# Fitting a minibinder to a phosphopantetheine-binding protein

How do you cover a greasy patch without stranding the polar groups around it? Our target, a phosphopantetheine-binding protein from Rhodococcus sp. BP22, offers exposed phenylalanines and leucines beside a glycine-rich loop and several charges. A 94-residue minibinder meets this surface with helices 1 and 4. Nothing here was measured: all structures and binding effects are computed predictions.

Target: PELGRKSEFRSPETVQQQKIADVFTELLDGRRIGIDESFFDLGGNSLVATRLVARVNAELGTGLRVLDLFEAPTIEELALRAESSEARGVRPVLGVVERPSVIPLS

Starting binder: SKPMTNIMIRRAVAALNNQLDASRIEDRGIDRDLRRITAEFGREGVAAGSHAELRRVLRRYGRRLRNATDDPDIRASVDITIDTLFEFLDEEDN

This is the structural model for those sequences.
Amino acid sequence: PELGRKSEFRSPETVQQQKIADVFTELLDGRRIGIDESFFDLGGNSLVATRLVARVNAELGTGLRVLDLFEAPTIEELALRAESSEARGVRPVLGVVERPSVIPLS
Amino acid sequence: SKPMTNIMIRRAVAALNNQLDASRIEDRGIDRDLRRITAEFGREGVAAGSHAELRRVLRRYGRRLRNATDDPDIRASVDITIDTLFEFLDEEDN
């Protein structure tokens, strides 16, 4: 969180981050992508966004939606969302704690 | 107010702009309108009528894209992105 964080390359630190990084690399450019690089700064379009979410869901068994990528556009952020989606099927919202009746994905 | 929702709107609009470029679709009216709307949603106070205008531009976008390509994956992805934007706007219109 200090100065210079964005200038440092950050490699995947978990199995889930690595799986998501592989999807980013395959769909966007084939180069190494730091876990703090935004999908939108990498030039992602709507087709790639939809494919990325579908591929991550297939690889991890999760229920992410395209809106999750818009809220969490980096590998690091999306991996955290995927963990929550796998466990509860809920998406985080700012300032609101989702109850059990929130949008589940199976 | 709702700065995270506006950020998500701007990102989704950026994805649609990138899709126009990737599909080699040039439409000066849609390009101008999306740039203006993106700037508006980057401000602290979004002008009245901006949600209605974005809905109109998104409908034009969808028609333009369908007229330009038969690719079912591109069409579906744009539909999903536009539907997601409508969800963001529906949350704000309450």

Each round makes substitutions in the binder's parent sequence, the best design so far.

## Round 1

Problem: Binder R11 touches target F40 and P73 and hydrogen-bonds to the F70 backbone. Binder D73 pairs with target R51, S77 bonds to target S46 and L47, and E87 has no lasting contact. If we swap in R11K, D73E, S77R and E87F, does the predicted hold change?

Solution: Yes, it weakens greatly, and the model cannot place the binder reliably. Several polar contacts are altered at once, so blame cannot be assigned.

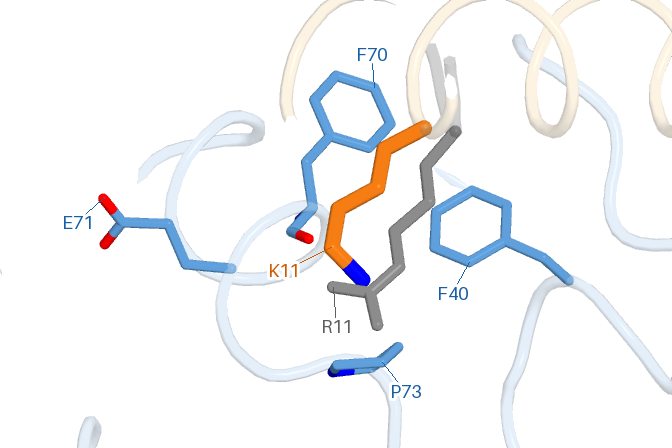
R11K on the parent's pose near target F40, F70, E71 and P73, with the old side chain gray, the new orange and target residues blue. In every panel, a dashed line is a polar contact in that particular model; the description keeps to bonds found in a majority of the models.

## Round 2

Problem: On helix 4, I74 touches target L47, S77 bonds to target S46 and L47, V78 grazes target S46, and I80 meets target V66. True or false: I74W, S77H, V78T and I80W together would outperform the parent in predicted binding.

Solution: False, they fall far short. H77 still bonds to target S46 and W80 reaches target F70, but W74 and T78 find no partner. The binder shifts, and helix 1 loses its bonds to the target S46 backbone. The added bulk may pry it aside.

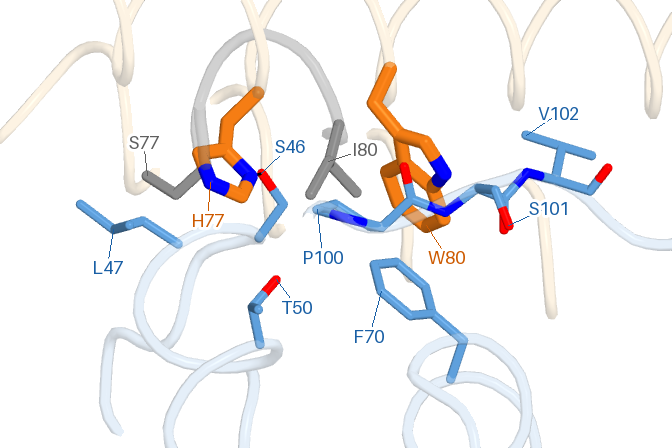
S77H and I80W beside target S46, L47, T50 and F70.

## Round 3

Problem: On helix 1, M8 touches target E71, R11 and A12 meet target F70, and N18 bonds to the target G44 backbone. With M8F, R11W, A12M and N18Q, would predicted binding suffer?

Solution: Yes. The binder docks differently, with F8 and W11 against hydrophobic target residues including V66 and F70, M12 against V66, and Q18 only skimming the target. Greasy contact apparently cannot replace the original polar bonds.

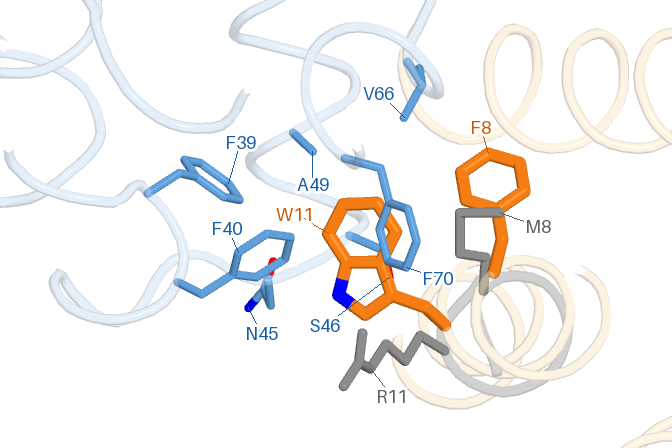
R11W and M8F near target F40, V66 and F70, with the old binder overlaid on the new pose.

## Round 4

Problem: Binder I80 rests against target V66. Does I80V strengthen or weaken the modelled complex?

Solution: Neither. Valine still reaches target V66, so isoleucine's extra carbon seems dispensable. The parent stays.

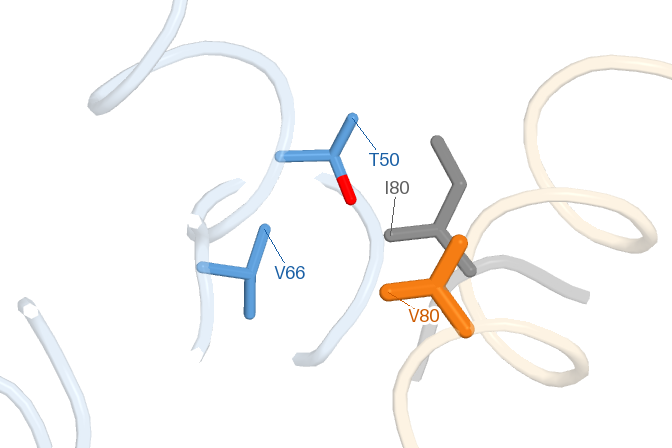
I80V beside target T50 and V66.

## Round 5

Problem: Binder E91, late in helix 4, has no regular partner on the target. Is E91S expected to enhance or reduce affinity?

Solution: Neither is expected. Serine makes no lasting contact either, and the substitution is dropped.

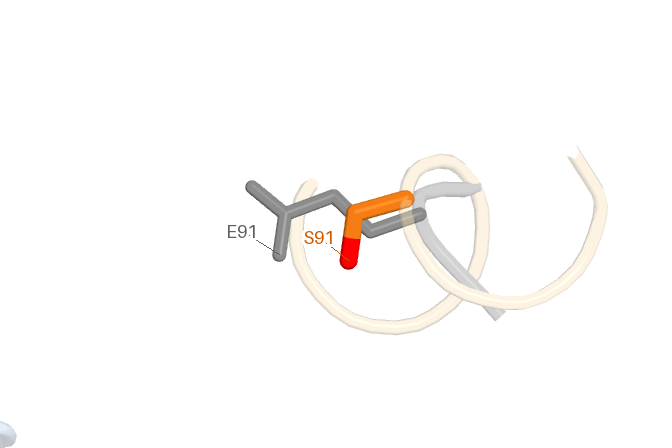
E91S, with the old binder overlaid on the new pose and no target residue within range.

## Round 6

Problem: Binder R11 bonds to the target F70 backbone, A15 sits against target N45 and S46, and E87 and E91 are unengaged. Say we engineer in R11M, A15T, E87M and E91Q. Gain, loss or no real change in predicted binding?

Solution: A large loss, with no dependable docking. Methionine cannot supply arginine's hydrogen bond and threonine may crowd the target, but neither is tested alone here.

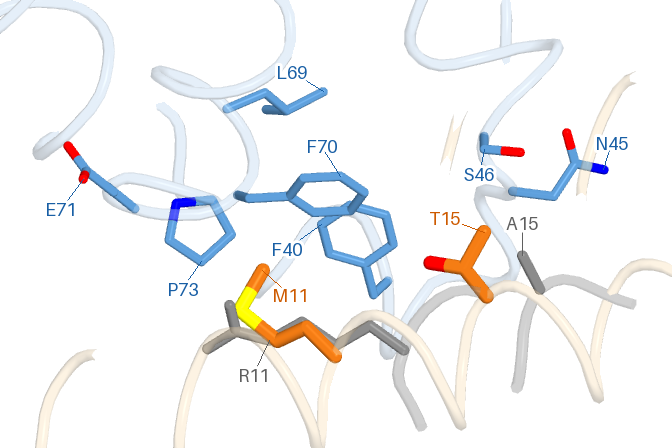
R11M and A15T near target F40, N45, S46 and F70.

## Round 7

Problem: Binder R11 lies along target F40 and P73 while bonding to the F70 backbone. If we swap in R11M alone, does the modelled binder hold on differently?

Solution: Yes, it loses much of its hold. Methionine touches target F40 and F70, but the hydrogen bond and P73 contact disappear. This position seems to need arginine's polar tip as well as its long stem.

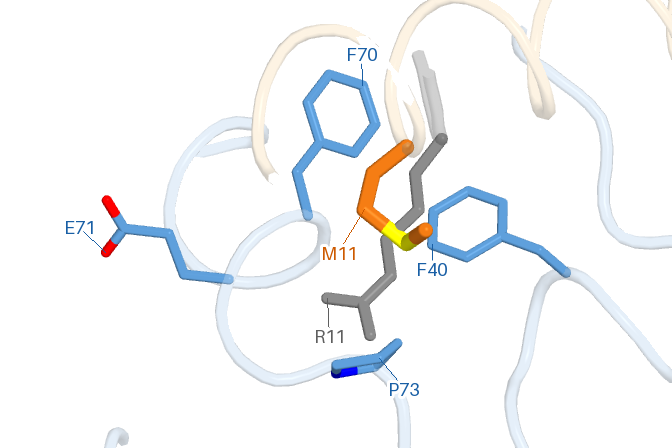
R11M among target F40, F70, E71 and P73.

## Round 8

Problem: Binder A12 touches target F70. True or false: A12V would beat the parent in predicted binding.

Solution: True. Valine keeps that contact, while binder A15, I80 and E87 newly reach target F70, T50 and L67, respectively. A slightly larger hydrophobic group may seat both helices more snugly. A12V joins the parent sequence.

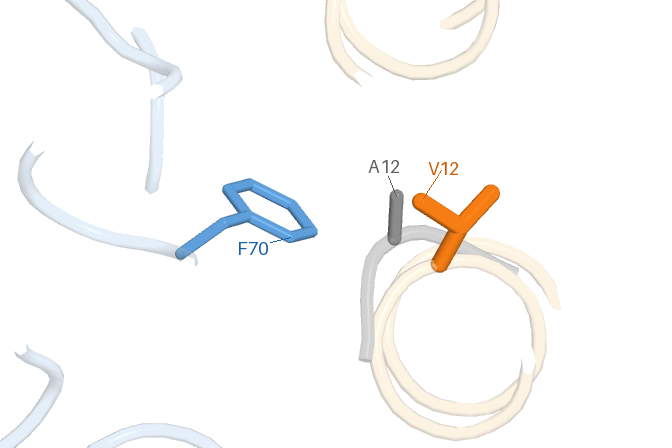
A12V against target F70.

## Round 9

Problem: Binder N18 lines the target's G43–N45 loop, bonding to G44, and A22 brushes target N45. Binder T81 and T84 touch target F70. Would N18Y, A22T, T81H and T84V hurt predicted binding?

Solution: Yes, badly, and no convincing complex emerges. Tyrosine may be too large to follow the loop as asparagine does, though the other substitutions could contribute.

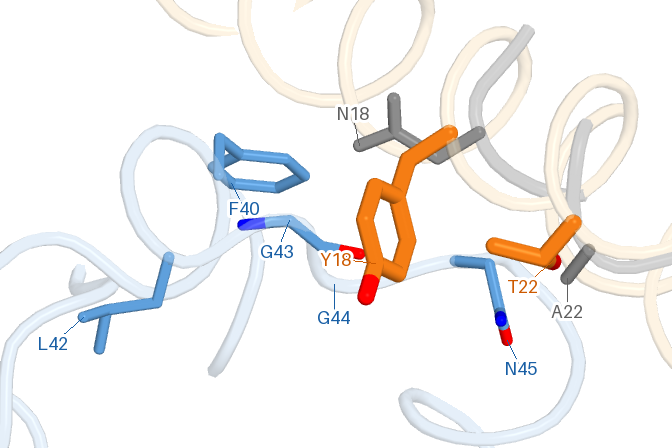
N18Y and A22T on the parent's pose, near target G43, G44 and N45.

## Round 10

Problem: Binder A14 grazes target F40 and G44, D27 and D31 have no target partners, and E91 now sits near the like-charged target E71. Do A14K, D27S, D31K and E91D strengthen or weaken the modelled complex?

Solution: They strengthen it. K14 lies against target F40, D91 forms a salt bridge with target R65, and S27 and K31 remain unengaged. Binder R11 and N18 add bonds to the target E71 and F40 backbones, respectively, while A15 and Q19 lose some bonds. Trading repulsion for attraction plausibly helps, but the credit belongs to the set. All four enter the parent sequence.

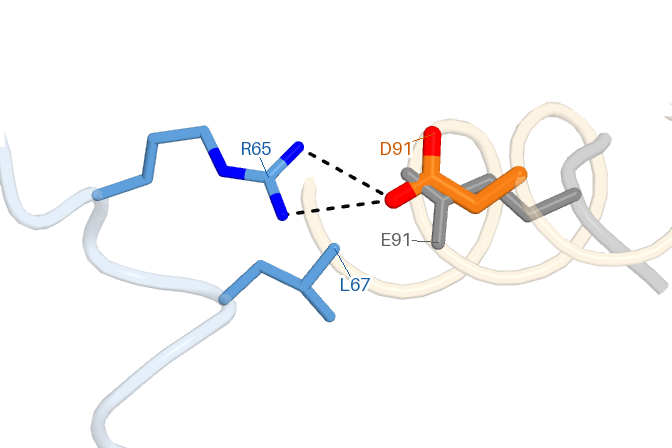
E91D beside target R65 and L67.

## Round 11

Problem: Binder A15 touches target F40 and F70, S77 bonds to target S46, T81 skims the surface, and D91 pairs with target R65. Are A15E, S77R, T81S and D91S expected to enhance or reduce affinity?

Solution: A sharp reduction is expected, with no trustworthy placement. Likely costs include a charge between aromatic rings, crowding at target S46 and the removed salt bridge.

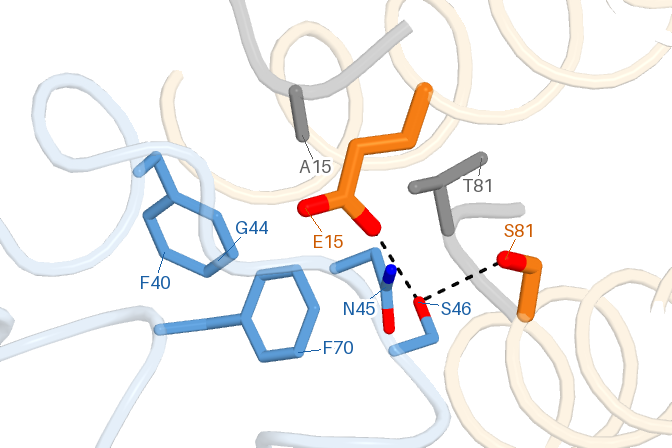
A15E and T81S near target F40, S46 and F70.

## Round 12

Problem: In this parent, binder D73 leans on target L47. Say we make D73N. Gain, loss or no real change in predicted binding?

Solution: No real change. The similarly shaped asparagine keeps the contact, suggesting that the charge matters little. The parent stays.

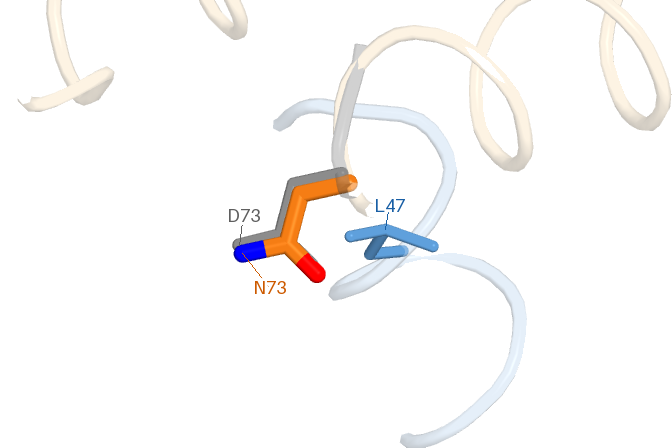
D73N beside target L47.

## Round 13

Problem: Binder A15 meets target F40 and F70, E87 and D91 pair with target R65, and F88 touches target L67. If we swap in A15L, E87R, F88W and D91N, does the predicted grip change?

Solution: Yes, it loosens. L15 touches more of the target and W88 keeps target L67, but R87 and N91 disengage. Losing both acids beside target R65 is a plausible cause.

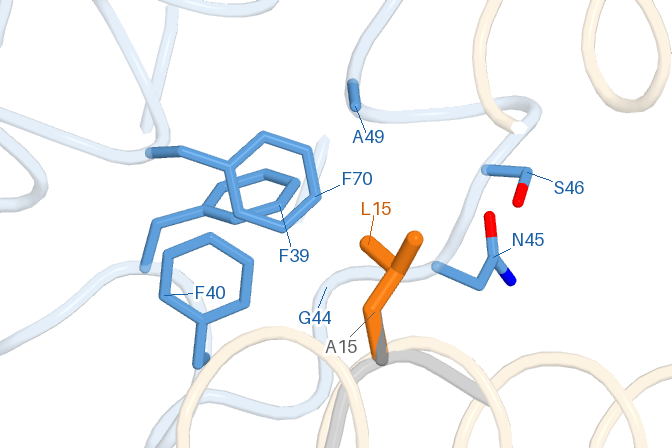
A15L among target F40, N45, S46 and F70.

## Round 14

Problem: Binder P72, early in helix 4, makes no sustained contact with the target. True or false: P72R would outperform the parent in the prediction.

Solution: False, it underperforms. R72 has no partner either, so direct contacts do not explain this. Elsewhere, bonds to target S46 return, but binder R11 loses its bond to target E71, and binder Q19 and D73 stop leaning on target L47. Proline may help position the helix.

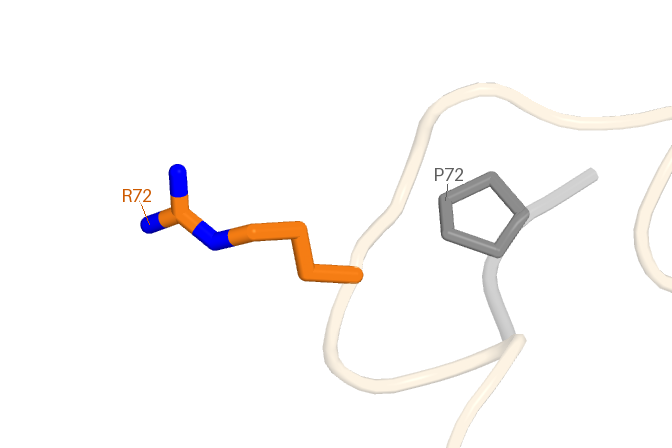
P72R, with the old binder overlaid on the new pose and no target residue nearby.

## Round 15

Problem: Binder N18 bonds to the target F40 and G44 backbones, Q19 and D73 touch target L47, and T81 brushes target S46 and F70. With N18Y, Q19M, D73E and T81E, would predicted binding suffer?

Solution: Yes, severely, and the binding mode becomes uncertain. N18Y again removes an amide suited to the loop's backbone, though again it has company.

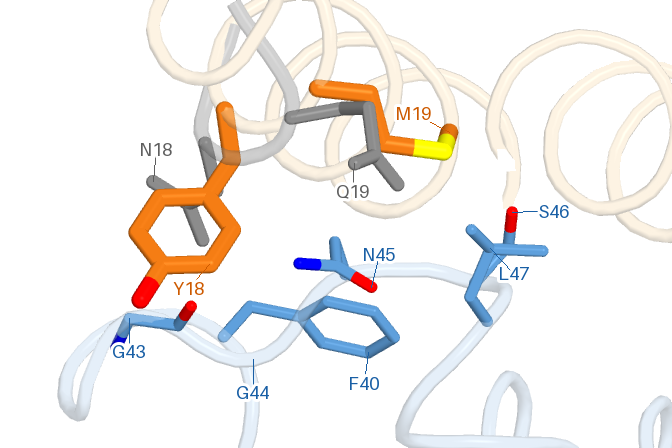
N18Y and Q19M on the parent's pose, near target G44, N45 and L47.

## Round 16

Problem: Binder V12 rests on target F70. Does the reversion V12A strengthen or weaken the modelled complex?

Solution: Neither. Alanine only grazes the ring, but binder T81 gains a bond to target S46 and T84 reaches target V66. Valine's earlier benefit seems to depend on the surrounding sequence. The parent keeps V12.

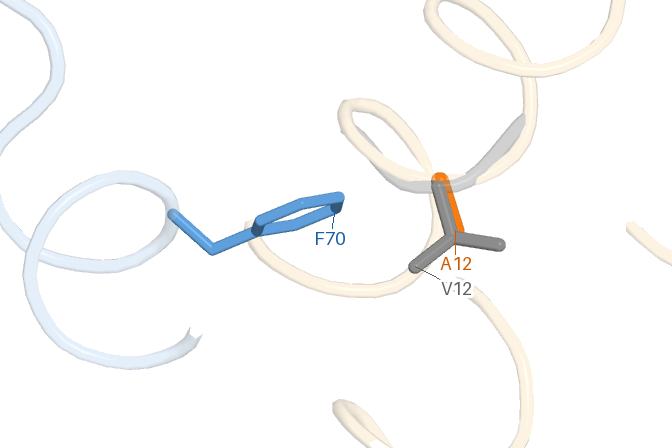
V12A beside target F70.

## Round 17

Problem: Binder E87 touches target L67 and forms a salt bridge with target R65. Is E87I expected to raise or lower affinity?

Solution: Neither is expected. Isoleucine makes only glancing contact with both, so this bridge appears optional, perhaps because binder D91 remains to pair with target R65. The parent stays.

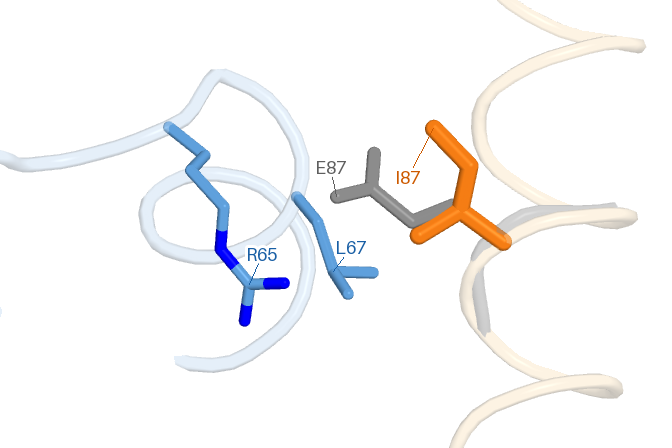
E87I near target R65 and L67.

## Round 18

Problem: Binder A76 just brushes target L47. Say we introduce A76D. Gain, loss or no real change in predicted binding?

Solution: No real change. Aspartate's contact is equally light, and its charge probably stays in water. It is not kept.

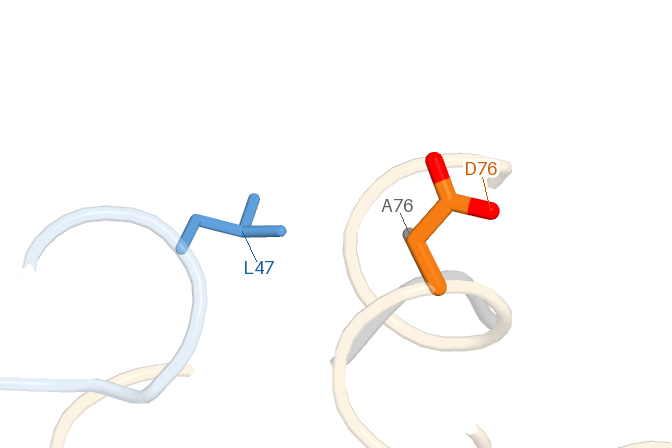
A76D near target L47.

## Round 19

Problem: Binder A15 touches target F40 and F70, I80 meets target S46, T84 lies against target L67 and F70, and E87 pairs with target R65. If we swap in A15D, I80T, T84F and E87M, does the predicted hold change?

Solution: Yes, it drops steeply, and the model finds no reliable fit. A buried charge at binder position 15 or excess bulk at 84 could be responsible.

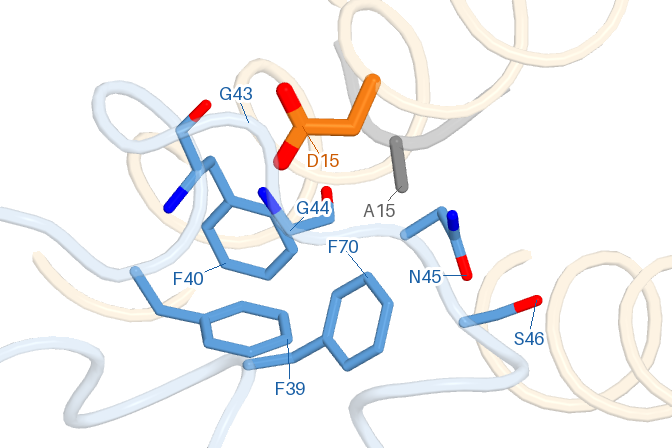
A15D on the parent's pose, near target F40, S46 and F70.

## What this target wants

The best design comes from round 10 and carries A12V, A14K, D27S, D31K and E91D. Its interface is confidently modelled, and it is predicted to bind far better than the starting design.

Final binder: SKPMTNIMIRRVVKALNNQLDASRIESRGIKRDLRRITAEFGREGVAAGSHAELRRVLRRYGRRLRNATDDPDIRASVDITIDTLFEFLDDEDN

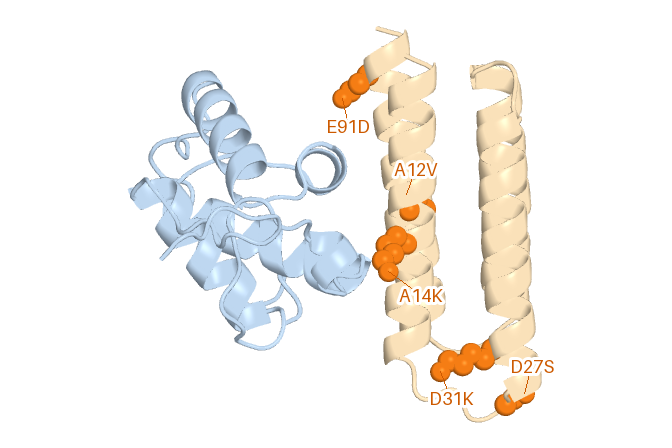
The final complex, with the target pale blue, the binder pale orange and side chains that differ from the start as orange spheres.

The predictions favor arginine at binder position 11 most clearly, lying across target F40, F70 and P73 while bonding to the backbone. They also favor keeping P72, although it sits outside the interface. Alanine or valine suits binder position 12 against target F70, and isoleucine or valine serves at 80.

The remaining preferences rest on grouped substitutions. Favored designs keep a small A15 between the target's aromatic rings, an N18 amide along its glycine loop, and a small polar S77 at target S46. Binder K14 covers target F40, Q19 meets target L47, T84 and F88 cover target L67, and D91 gives target R65 an acidic partner. Binder positions 73, 76 and 87 tolerated the single changes tried.

The predictions argue against replacing R11 with a purely greasy side chain. More tentatively, they discourage charge at binder position 15, bulk at 18 or 77, and removing both acids near target R65.